A phenylalanine in a loop of lactoylglutathione lyase from Pseudomonadota lay against both chains of the starting antibody Fv, at a site that also included neighbouring strands and the target's C-terminal tail.

Target sequence: METNSDKPRVLSYGHALFMVEDLEKSVKFYTEKLGFVVRPAKPLADGRTFAAFEQGIALVAGRKPDHRQIDHVAFEVNDVRAMRDRLKKDGVPFFTDLHDGPYGLTIYIADLDGLKVELYQPGLKAEAASI

Starting Fv: VH: EVQLVQSGAEVKKPGASVKVSCKASGYTFTFSSIHWVRQAPGQGLEWIGYISGRHGTATYRRKFQGRVTMTADTSTSTVYMELSSLRSEDTAVYYCARVDLFSGQGPFDYWGQGTLVTVSS VL: DVQVTQSPSSLSASVGDRVTITCRSSQSLYENGVILTMSWYLHKPGKAPQLLIYEQSFRASGVPDRFSGSGSGTDFTLTISSLQPEDFATYYCQQNVEMTYTFGQGTKVEIK

Co-folded model of the target and the binder:
């Protein structure tokens, strides 16, 4: 693996969150038809039921037929602050600025088609701010 | 069942401070942020800022900078908002509300019952 | 600095009426490297606000189908297709720009 170690870059795939109509039926589909393995994960308690698989996707219930199927995709980066600065300079659209996410210090951006892309760095937290 | 339960009503004099609590239950506290919103009598809703349940890092609307402090206690799943140097125009119902951190940008999906803070001479 | 203006400030309506409430943002949905999302809340005196619509058009869990939301450019609309007795309340839009939240001024929906 040779990269410019000072440049911000994506290190690895994190996960994709899919919105589904019926979580129980969808879990059965992925486990029985595709051999996915349910990962022991704490469920969301916000009125949405949730399941994660070891294969790197997760499902959340409550999708209506006209809603999007994919909520977002997520990737671990080596330096999320440097990545944020570069992407802002390049004019990439942001859904969020730097904030505390469930997997570390996080930003959400949009790709060219409006897909939410989560970029995070484990082991960091946001700083207090005024806005 | 997600619940946000706030501390009771407060009566304060101008120049004092008030500290309102918001206890979360029914979900994983560190997977959300808690926002504070107030409504003065006859007025609309006004956003104050938020605190992350994950690390306790806060962001405040500039209008409140220097007068508001938010803290979190993950062991009790409770956030606190302290507003200092109170003025009569700070009289309001103060709400806490939740944003789910998993979606990156979210609405206020669950709200506390509100806390009336009255500032009067 | 992104602002949101809600209109009308109040309206009178009867049960069964179609009601439309509008919010206008000083920023369009994709502008200046940031993305705006719009949510809508119902608020009755003495109760906490209730989420109705998020991300312009998605109904929150348990919200009846008579509530719908839409957005185009800078204009965002909440529609109640057939007003019910429990719908007399004050409605607020809320924009979110990079986790900075701004409420509209509110629209009070009253019995005619």
């Amino acid at each position: 693996m040779e990269t410019n170690s000072d440049k911000p870059r994506v290190l690895s795939y994190g996960h994709a969150l899919f919105m589904v109509e019926d979580l129980e039926k969808s879990v059965k589909f992925y486990t029985e038809k595709l051999g996915f393995v349910v990962r022991p994960a704490k469920p969301l308690a916000d009125g949405r039921t949730f399941a994660a698989f070891e294969q790197g996707i997760a499902l959340v219930a409550g999708r209506k037929p006209d809603h999007r199927q994919i909520d977002h995709v997520a990737f671990e980066v080596n330096d999320v602050r440097a990545m944020r600065d570069r992407l802002k300079k390049d004019g990439v659209p942001f859904f969020t600025d730097l904030h505390d996410g469930p997997y570390g210090l996080t930003i959400y951006i949009a790709d060219l088609d409006g897909l939410k892309v989560e970029l995070y760095q484990p082991g960091l937290k946001a700083e207090a701010a005024s806005i | 069942e997600v619940q946000l339960v706030q501390s009771g009503a407060e009566v304060k004099k101008p120049g004092a401070s008030v500290k309102v609590s918001c206890k979360a239950s029914g979900y994983t506290f560190t997977f959300s942020s808690i926002h504070w919103v107030r409504q003065a009598p006859g007025q609309g809703l006004e956003w104050i800022g938020y605190i992350s349940g994950r690390h306790g890092t806060a962001t405040y609307r500039r209008k409140f900078q220097g007068r508001v402090t938010m803290t979190a206690d993950t062991s009790t799943s409770t956030v606190y908002m302290e507003l200092s140097s109170l003025r009569s125009e700070d009289t309001a119902v103060y709400y806490c509300a939740r944003v789910d951190l998993f979606s990156g940008q979210g609405p206020f999906d669950y709200w506390g019952q509100g806390t009336l803070v009255t500032v009067s001479s | 600095d992104v602002q949101v203006t809600q209109s009308p400030s109040s309206l009178s309506a009867s049960v069964g009426d179609r009601v439309t409430i509008t919010c206008r943002s000083s920023q369009s949905l994709y502008e200046n490297g940031v993305i705006l999302t719009m949510s809508w809340y119902l608020h009755k005196p003495g109760k906490a606000p209730q989420l109705l619509i998020y991300e312009q058009s998605f109904r929150a869990s348990g919200v009846p189908d008579r509530f719908s939301g839409s957005g185009s450019g800078t204009d965002f609309t909440l529609t109640i297709s057939s007003l019910q007795p429990e719908d007399f309340a004050t409605y607020y839009c809320q924009q979110n720009v990079e986790m900075t939240y701004t409420f509209g001024q509110g629209t009070k929906v009253e019995i005619k």

All structures and binding effects were computed rather than measured. Antibody residues are marked VH or VL and numbered sequentially along each chain; unmarked residues are the target's. Each design was made from the best so far, the baseline, and only improvements were carried forward.

## Design 1

VH Ser52→Phe/VL Phe58→Arg replaced a CDR-H2 serine hydrogen-bonded to Asp100 and a CDR-L2 ring lying against His67 and Arg68. The variant was predicted to leave the antibody less able to bind. No reliable complex emerged. Losing the hydrogen bond or placing a positive charge beside Arg68 could each have been responsible.

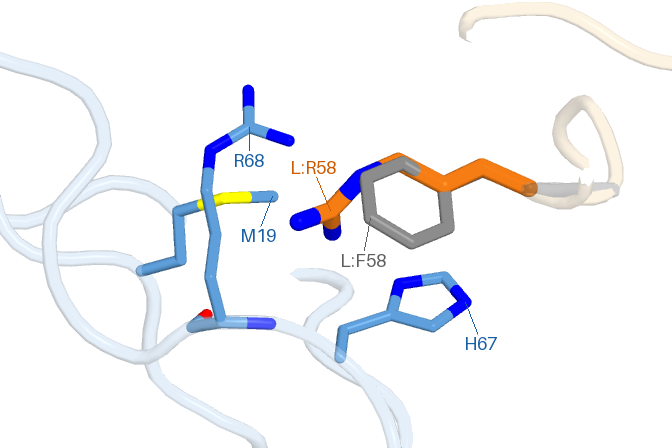
VL Phe58→Arg overlaid on the baseline pose near Met19, His67 and Arg68, with the old side chain gray, the new one orange and target residues blue. In every panel, a dashed line is a polar contact in that particular model; the discussion ignores those that don't recur across predictions.

## Design 2

VH Tyr110→Glu/VL Glu98→Arg altered a CDR-H3 contact with Asp46 and a CDR-L3 residue that salt-bridged Lys88 and touched Phe94 and Thr96. The computed consequence was weakened binding. The pose was uncertain, but either replacement may have introduced repulsion, the glutamate with Asp46 and the arginine with Lys88.

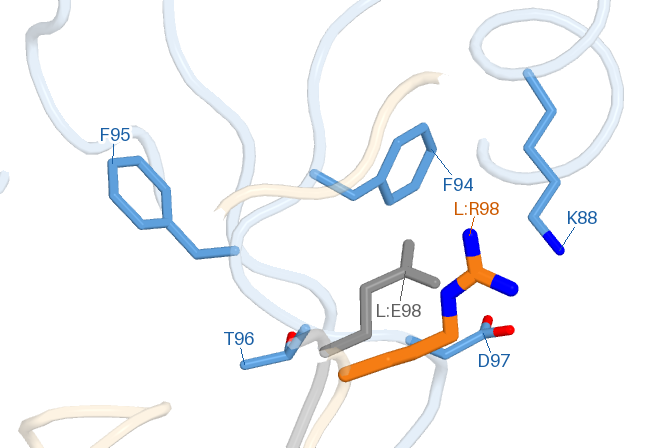
VL Glu98→Arg with Lys88, Phe94, Thr96 and Asp97.

## Design 3

VL Ile35→Asp changed a CDR-L1 residue that rested on Pro93, Phe94 and Phe95 and shared a backbone hydrogen bond with Phe94. It made the antibody bind worse in the prediction. No dependable pose resulted, probably because a carboxylate suited this nonpolar patch poorly.

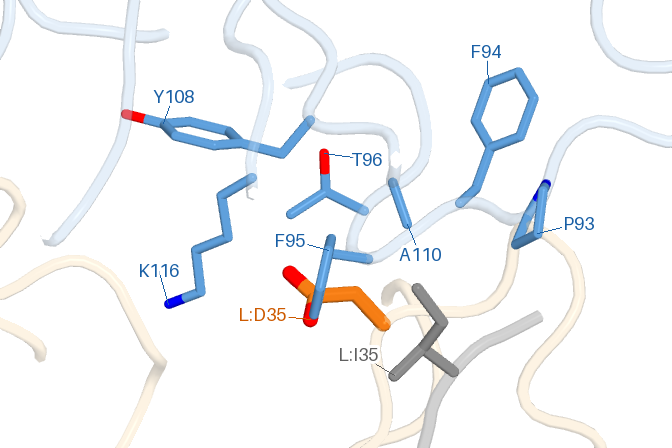
VL Ile35→Asp overlaid on the baseline pose near Pro93, Phe94 and Phe95.

## Design 4

VH Phe102→Tyr/VL Glu98→Ala removed the partner of Lys88 and changed a CDR-H3 residue that touched Pro102 and Tyr103, its backbone bonded to Tyr108. Swapped into the baseline, the pair did not appreciably alter modelled binding. The tyrosine lay against Leu17 and Phe50, the alanine kept Thr96, and VH Arg62 lost its backbone bond to Ile131. The salt bridge seemed dispensable, unless the tyrosine compensated.

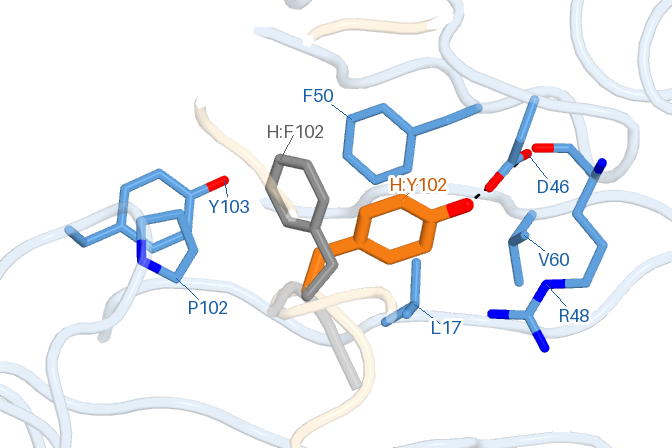
VH Phe102→Tyr with Leu17, Phe50, Pro102 and Tyr103.

## Design 5

VL Phe58→Tyr added a hydroxyl to the ring beside His67 and Arg68. Its predicted effect was to improve binding, and it entered the baseline. The tyrosine touched His67 but made no new hydrogen bond, while VH Arg62 lost its bond to Ile131 and VL Tyr30 left Pro93. These contacts did not explain the gain.

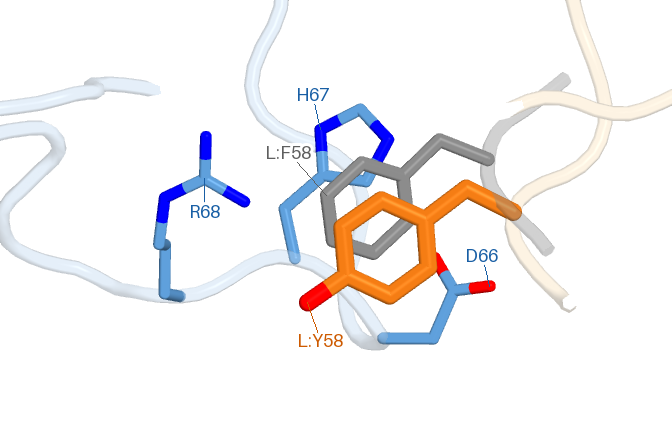
VL Phe58→Tyr with Asp66, His67 and Arg68.

## Design 6

VL Ser61→Arg lengthened a CDR-L2 residue that had no consistent target contact. The variant was expected to be less able to bind. The arginine reached Gly47, a contact that offered no clear reason for the decline.

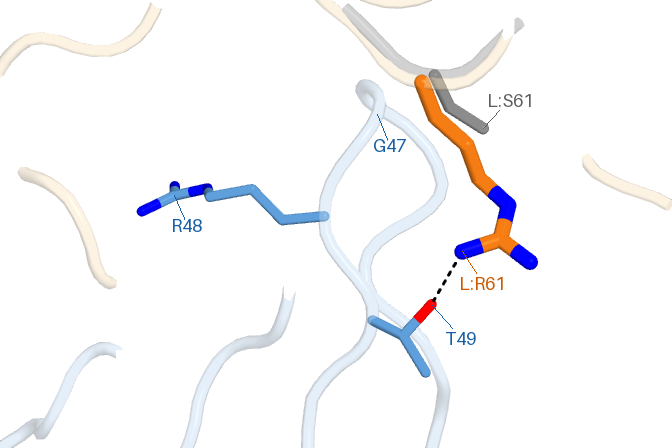
VL Ser61→Arg near Gly47, Arg48 and Thr49, with the baseline antibody overlaid on the new pose.

## Design 7

VL Gly33→Asn added a side chain where the CDR-L1 backbone paired with Phe94. The modelled consequence was preserved binding. The asparagine kept that pairing and hydrogen-bonded to the Gly91 backbone, and VH Phe31 met Phe50. Contacts lost from VH Phe102 to Leu44 and VH Tyr110 to Asp46 may have offset these additions.

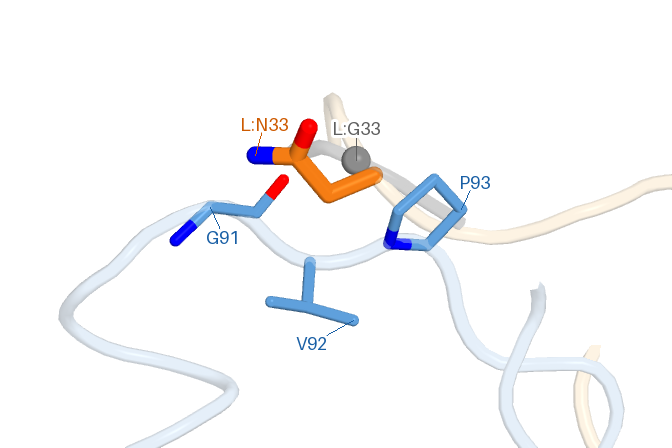
VL Gly33→Asn with Gly91, Val92 and Pro93.

## Design 8

VH Ala58→Asp changed a CDR-H2 residue whose backbone bonded to Ala129 in the target's tail. It made predicted binding far worse. The antibody could not be placed with confidence; a charged side chain may have disturbed the close backbone pairing along the tail.

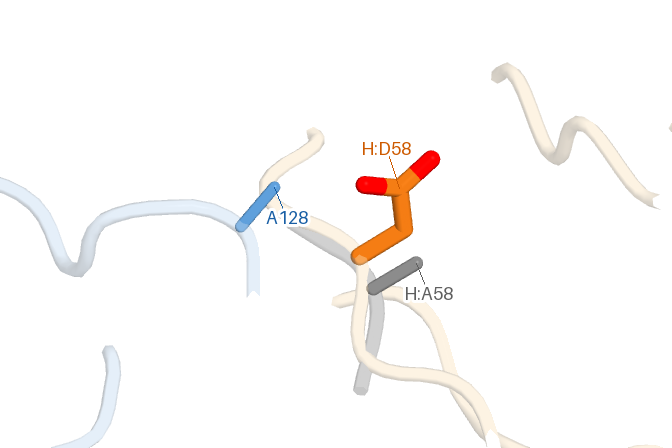
VH Ala58→Asp with Ala128.

## Design 9

VH Gly26→Arg replaced a CDR-H1 glycine that only grazed Ala45. Introduced into the baseline, it impaired computed binding. The arginine merely brushed Asp46, without a salt bridge, so the loop may have given up glycine's conformational freedom for little return.

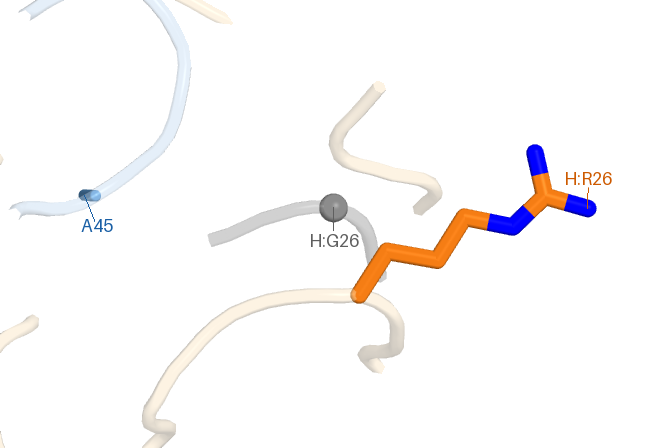
VH Gly26→Arg with Ala45.

## Design 10

VH Phe102→Arg/VH Ser103→Phe changed adjacent CDR-H3 residues. In this baseline the phenylalanine touched Leu44, Phe50 and Pro102 and bonded through its backbone to Tyr108, while the serine backbone bonded to Lys116. The pair's predicted effect was to improve binding, and both replacements were kept.

VH Arg102 stayed against Phe50, and the Tyr108 bond passed to VH Gly104. VH Phe103 retained the Lys116 bond and met Leu17, Arg48, Val60 and Asp71. Covering the nonpolar strand residues Leu17 and Val60 plausibly helped, although neither replacement was examined alone.

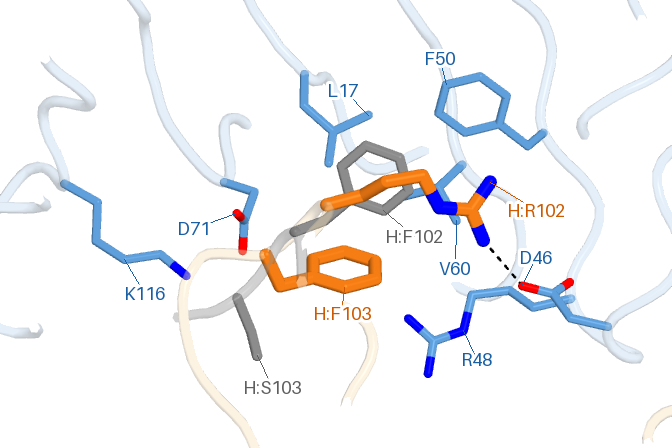
VH Phe102→Arg/VH Ser103→Phe with Leu17, Asp46, Phe50, Val60 and Lys116.

## Design 11

VH Phe103→Met/VL Glu55→Trp replaced the ring on Leu17 and Val60 and a CDR-L2 glutamate salt-bridged to Arg68. The variant was predicted to be far less able to bind, and its pose was unresolved. A bulky indole in place of the salt bridge was a plausible cause, but the methionine could also have contributed.

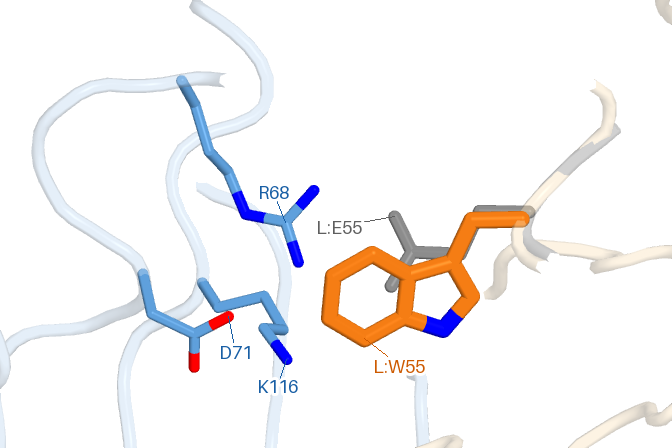
VL Glu55→Trp overlaid on the baseline pose near Arg68, Asp71 and Lys116.

## Design 12

VH Ser52→Tyr/VH Leu101→Arg changed the serine bonded to Asp100 and a CDR-H3 leucine resting on Pro102. The computed consequence was weaker binding. The tyrosine touched Asp100 and Gly101 without a hydrogen bond, while the arginine met His99 and bonded to the Asp100 backbone. These contacts apparently did not repay those given up.

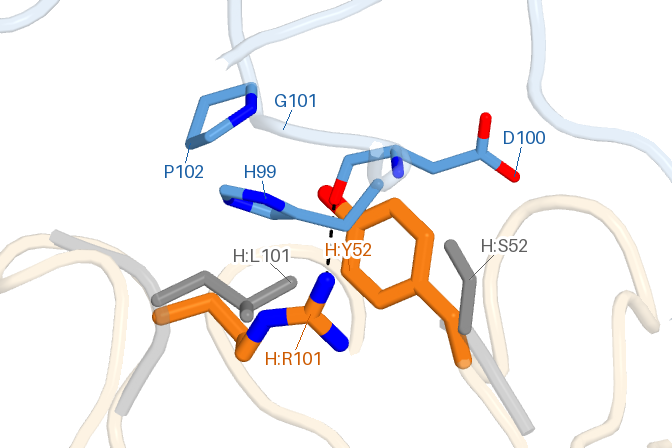
VH Ser52→Tyr/VH Leu101→Arg with His99, Asp100, Gly101 and Pro102.

## Design 13

VH Gly106→Phe/VL Thr37→Leu enlarged residues in CDR-H3 and CDR-L1 that had no persistent target contact. The pair made the antibody bind far better in the prediction and joined the baseline.

The phenylalanine settled against Thr96 and Tyr108, and the leucine against Phe95, which VH Gln105 no longer touched. VH Phe103 gained Phe50 and ceded its Lys116 bond to the VH Gly104 backbone, which also exchanged Tyr108 for Asp71. Together the replacements probably filled vacant space with nonpolar surface, though their separate contributions were unknown.

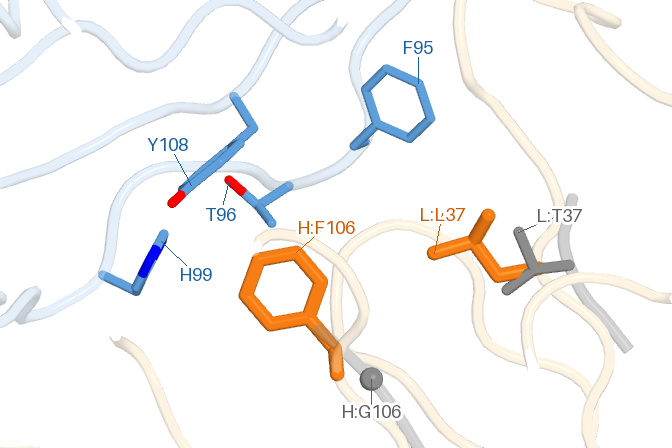
VH Gly106→Phe/VL Thr37→Leu with Phe95, Thr96, His99 and Tyr108.

## Design 14

VL Leu37→Tyr put an aromatic ring in place of the leucine on Phe95. Swapped into the baseline, it severely impaired modelled binding. No trustworthy pose was obtained, suggesting that a space able to hold threonine or leucine was too tight for tyrosine.

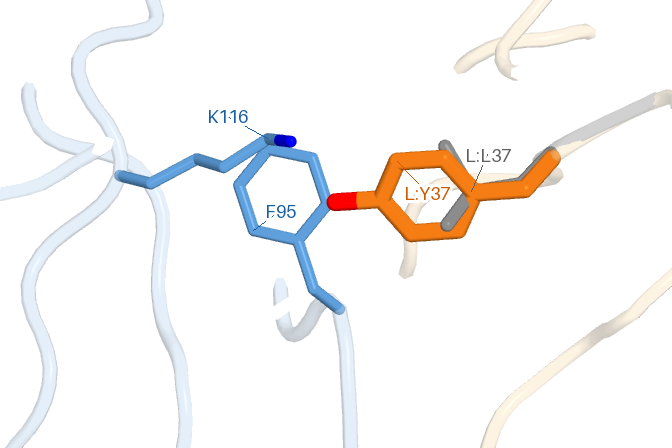
VL Leu37→Tyr overlaid on the baseline pose near Phe95 and Lys116.

## Design 15

VH Phe103→Leu reduced the side chain lying on Leu17, Phe50 and Val60. Its computed effect was to improve binding, and it was retained. The leucine kept Leu17 and Val60 but not Phe50, and VH Gly26 gained a backbone hydrogen bond with Asp46. Leucine may have fitted this patch more easily than a ring while still covering surface that serine had not reached.

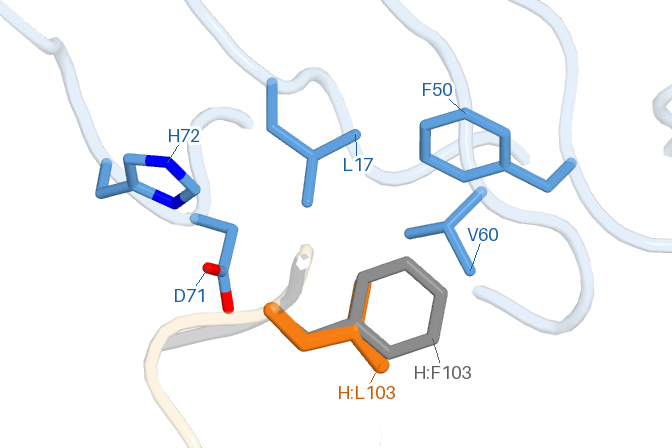
VH Phe103→Leu with Leu17, Phe50 and Val60.

## Design 16

VL Glu98→Tyr replaced the glutamate that paired with Lys88 and touched Thr96 and the like-charged Asp97. The variant was predicted to be about as able to bind as the baseline. The tyrosine lay across Lys88, Phe94, Thr96 and Asp97 and hydrogen-bonded to the last. This may have balanced the loss of the salt bridge, the VH Gly26 bond to Asp46 and the VL Thr100 contact with Ile131.

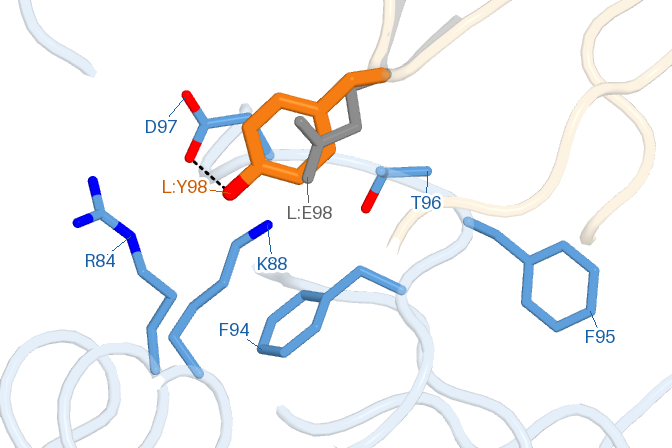
VL Glu98→Tyr with Lys88, Phe94, Thr96 and Asp97.

## Final design and target preferences

Design 15 ranked best overall, with predicted binding far better than that of the starting Fv. It carried VH Phe102→Arg/Ser103→Leu/Gly106→Phe and VL Thr37→Leu/Phe58→Tyr.

Final Fv: VH: EVQLVQSGAEVKKPGASVKVSCKASGYTFTFSSIHWVRQAPGQGLEWIGYISGRHGTATYRRKFQGRVTMTADTSTSTVYMELSSLRSEDTAVYYCARVDLRLGQFPFDYWGQGTLVTVSS VL: DVQVTQSPSSLSASVGDRVTITCRSSQSLYENGVILLMSWYLHKPGKAPQLLIYEQSYRASGVPDRFSGSGSGTDFTLTISSLQPEDFATYYCQQNVEMTYTFGQGTKVEIK

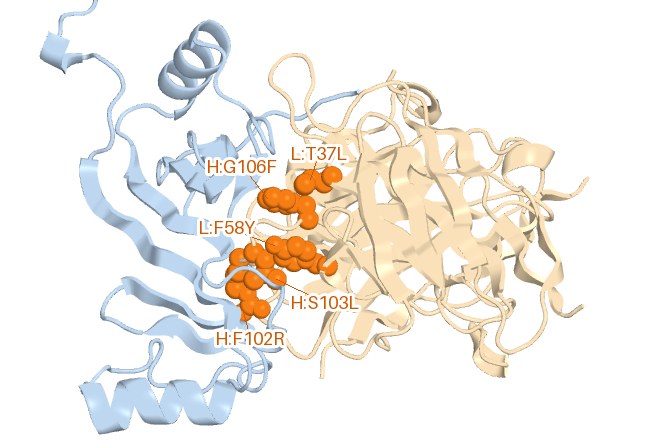
The whole final complex, with the target pale blue, the antibody pale orange and side chains differing from the start as orange spheres.

The predictions favoured nonpolar side chains of matched size over the target's strands and the Phe95 loop: VH Leu103 on Leu17 and Val60, VH Phe106 on Thr96 and Tyr108, VL Leu37 on Phe95, and VL Ile35 along Pro93 to Phe95. Tyrosine was preferred to phenylalanine at VL position 58, beside His67.

Around these contacts, the favoured model kept small hydroxyl-bearing residues, VH Ser52 and VH Thr57, bonded to Asp100, and paired the backbones of VH Ala58 and VH Tyr60 with the tail. Salt bridges joined VH Arg102 to Asp46, and VL Glu55 to Arg68 and Lys116. VL position 98 appeared more tolerant, accepting glutamate or tyrosine.

The predictions disfavoured aspartate at VL 35 or VH 58, tyrosine at VL 37, and arginine at the peripheral VH 26 or VL 61. On the weaker evidence of paired replacements, they also argued against aromatic rings at VH 52 or VL 55, and against like charges at VL 58, VL 98 and VH 110, facing Arg68, Lys88 and Asp46 respectively.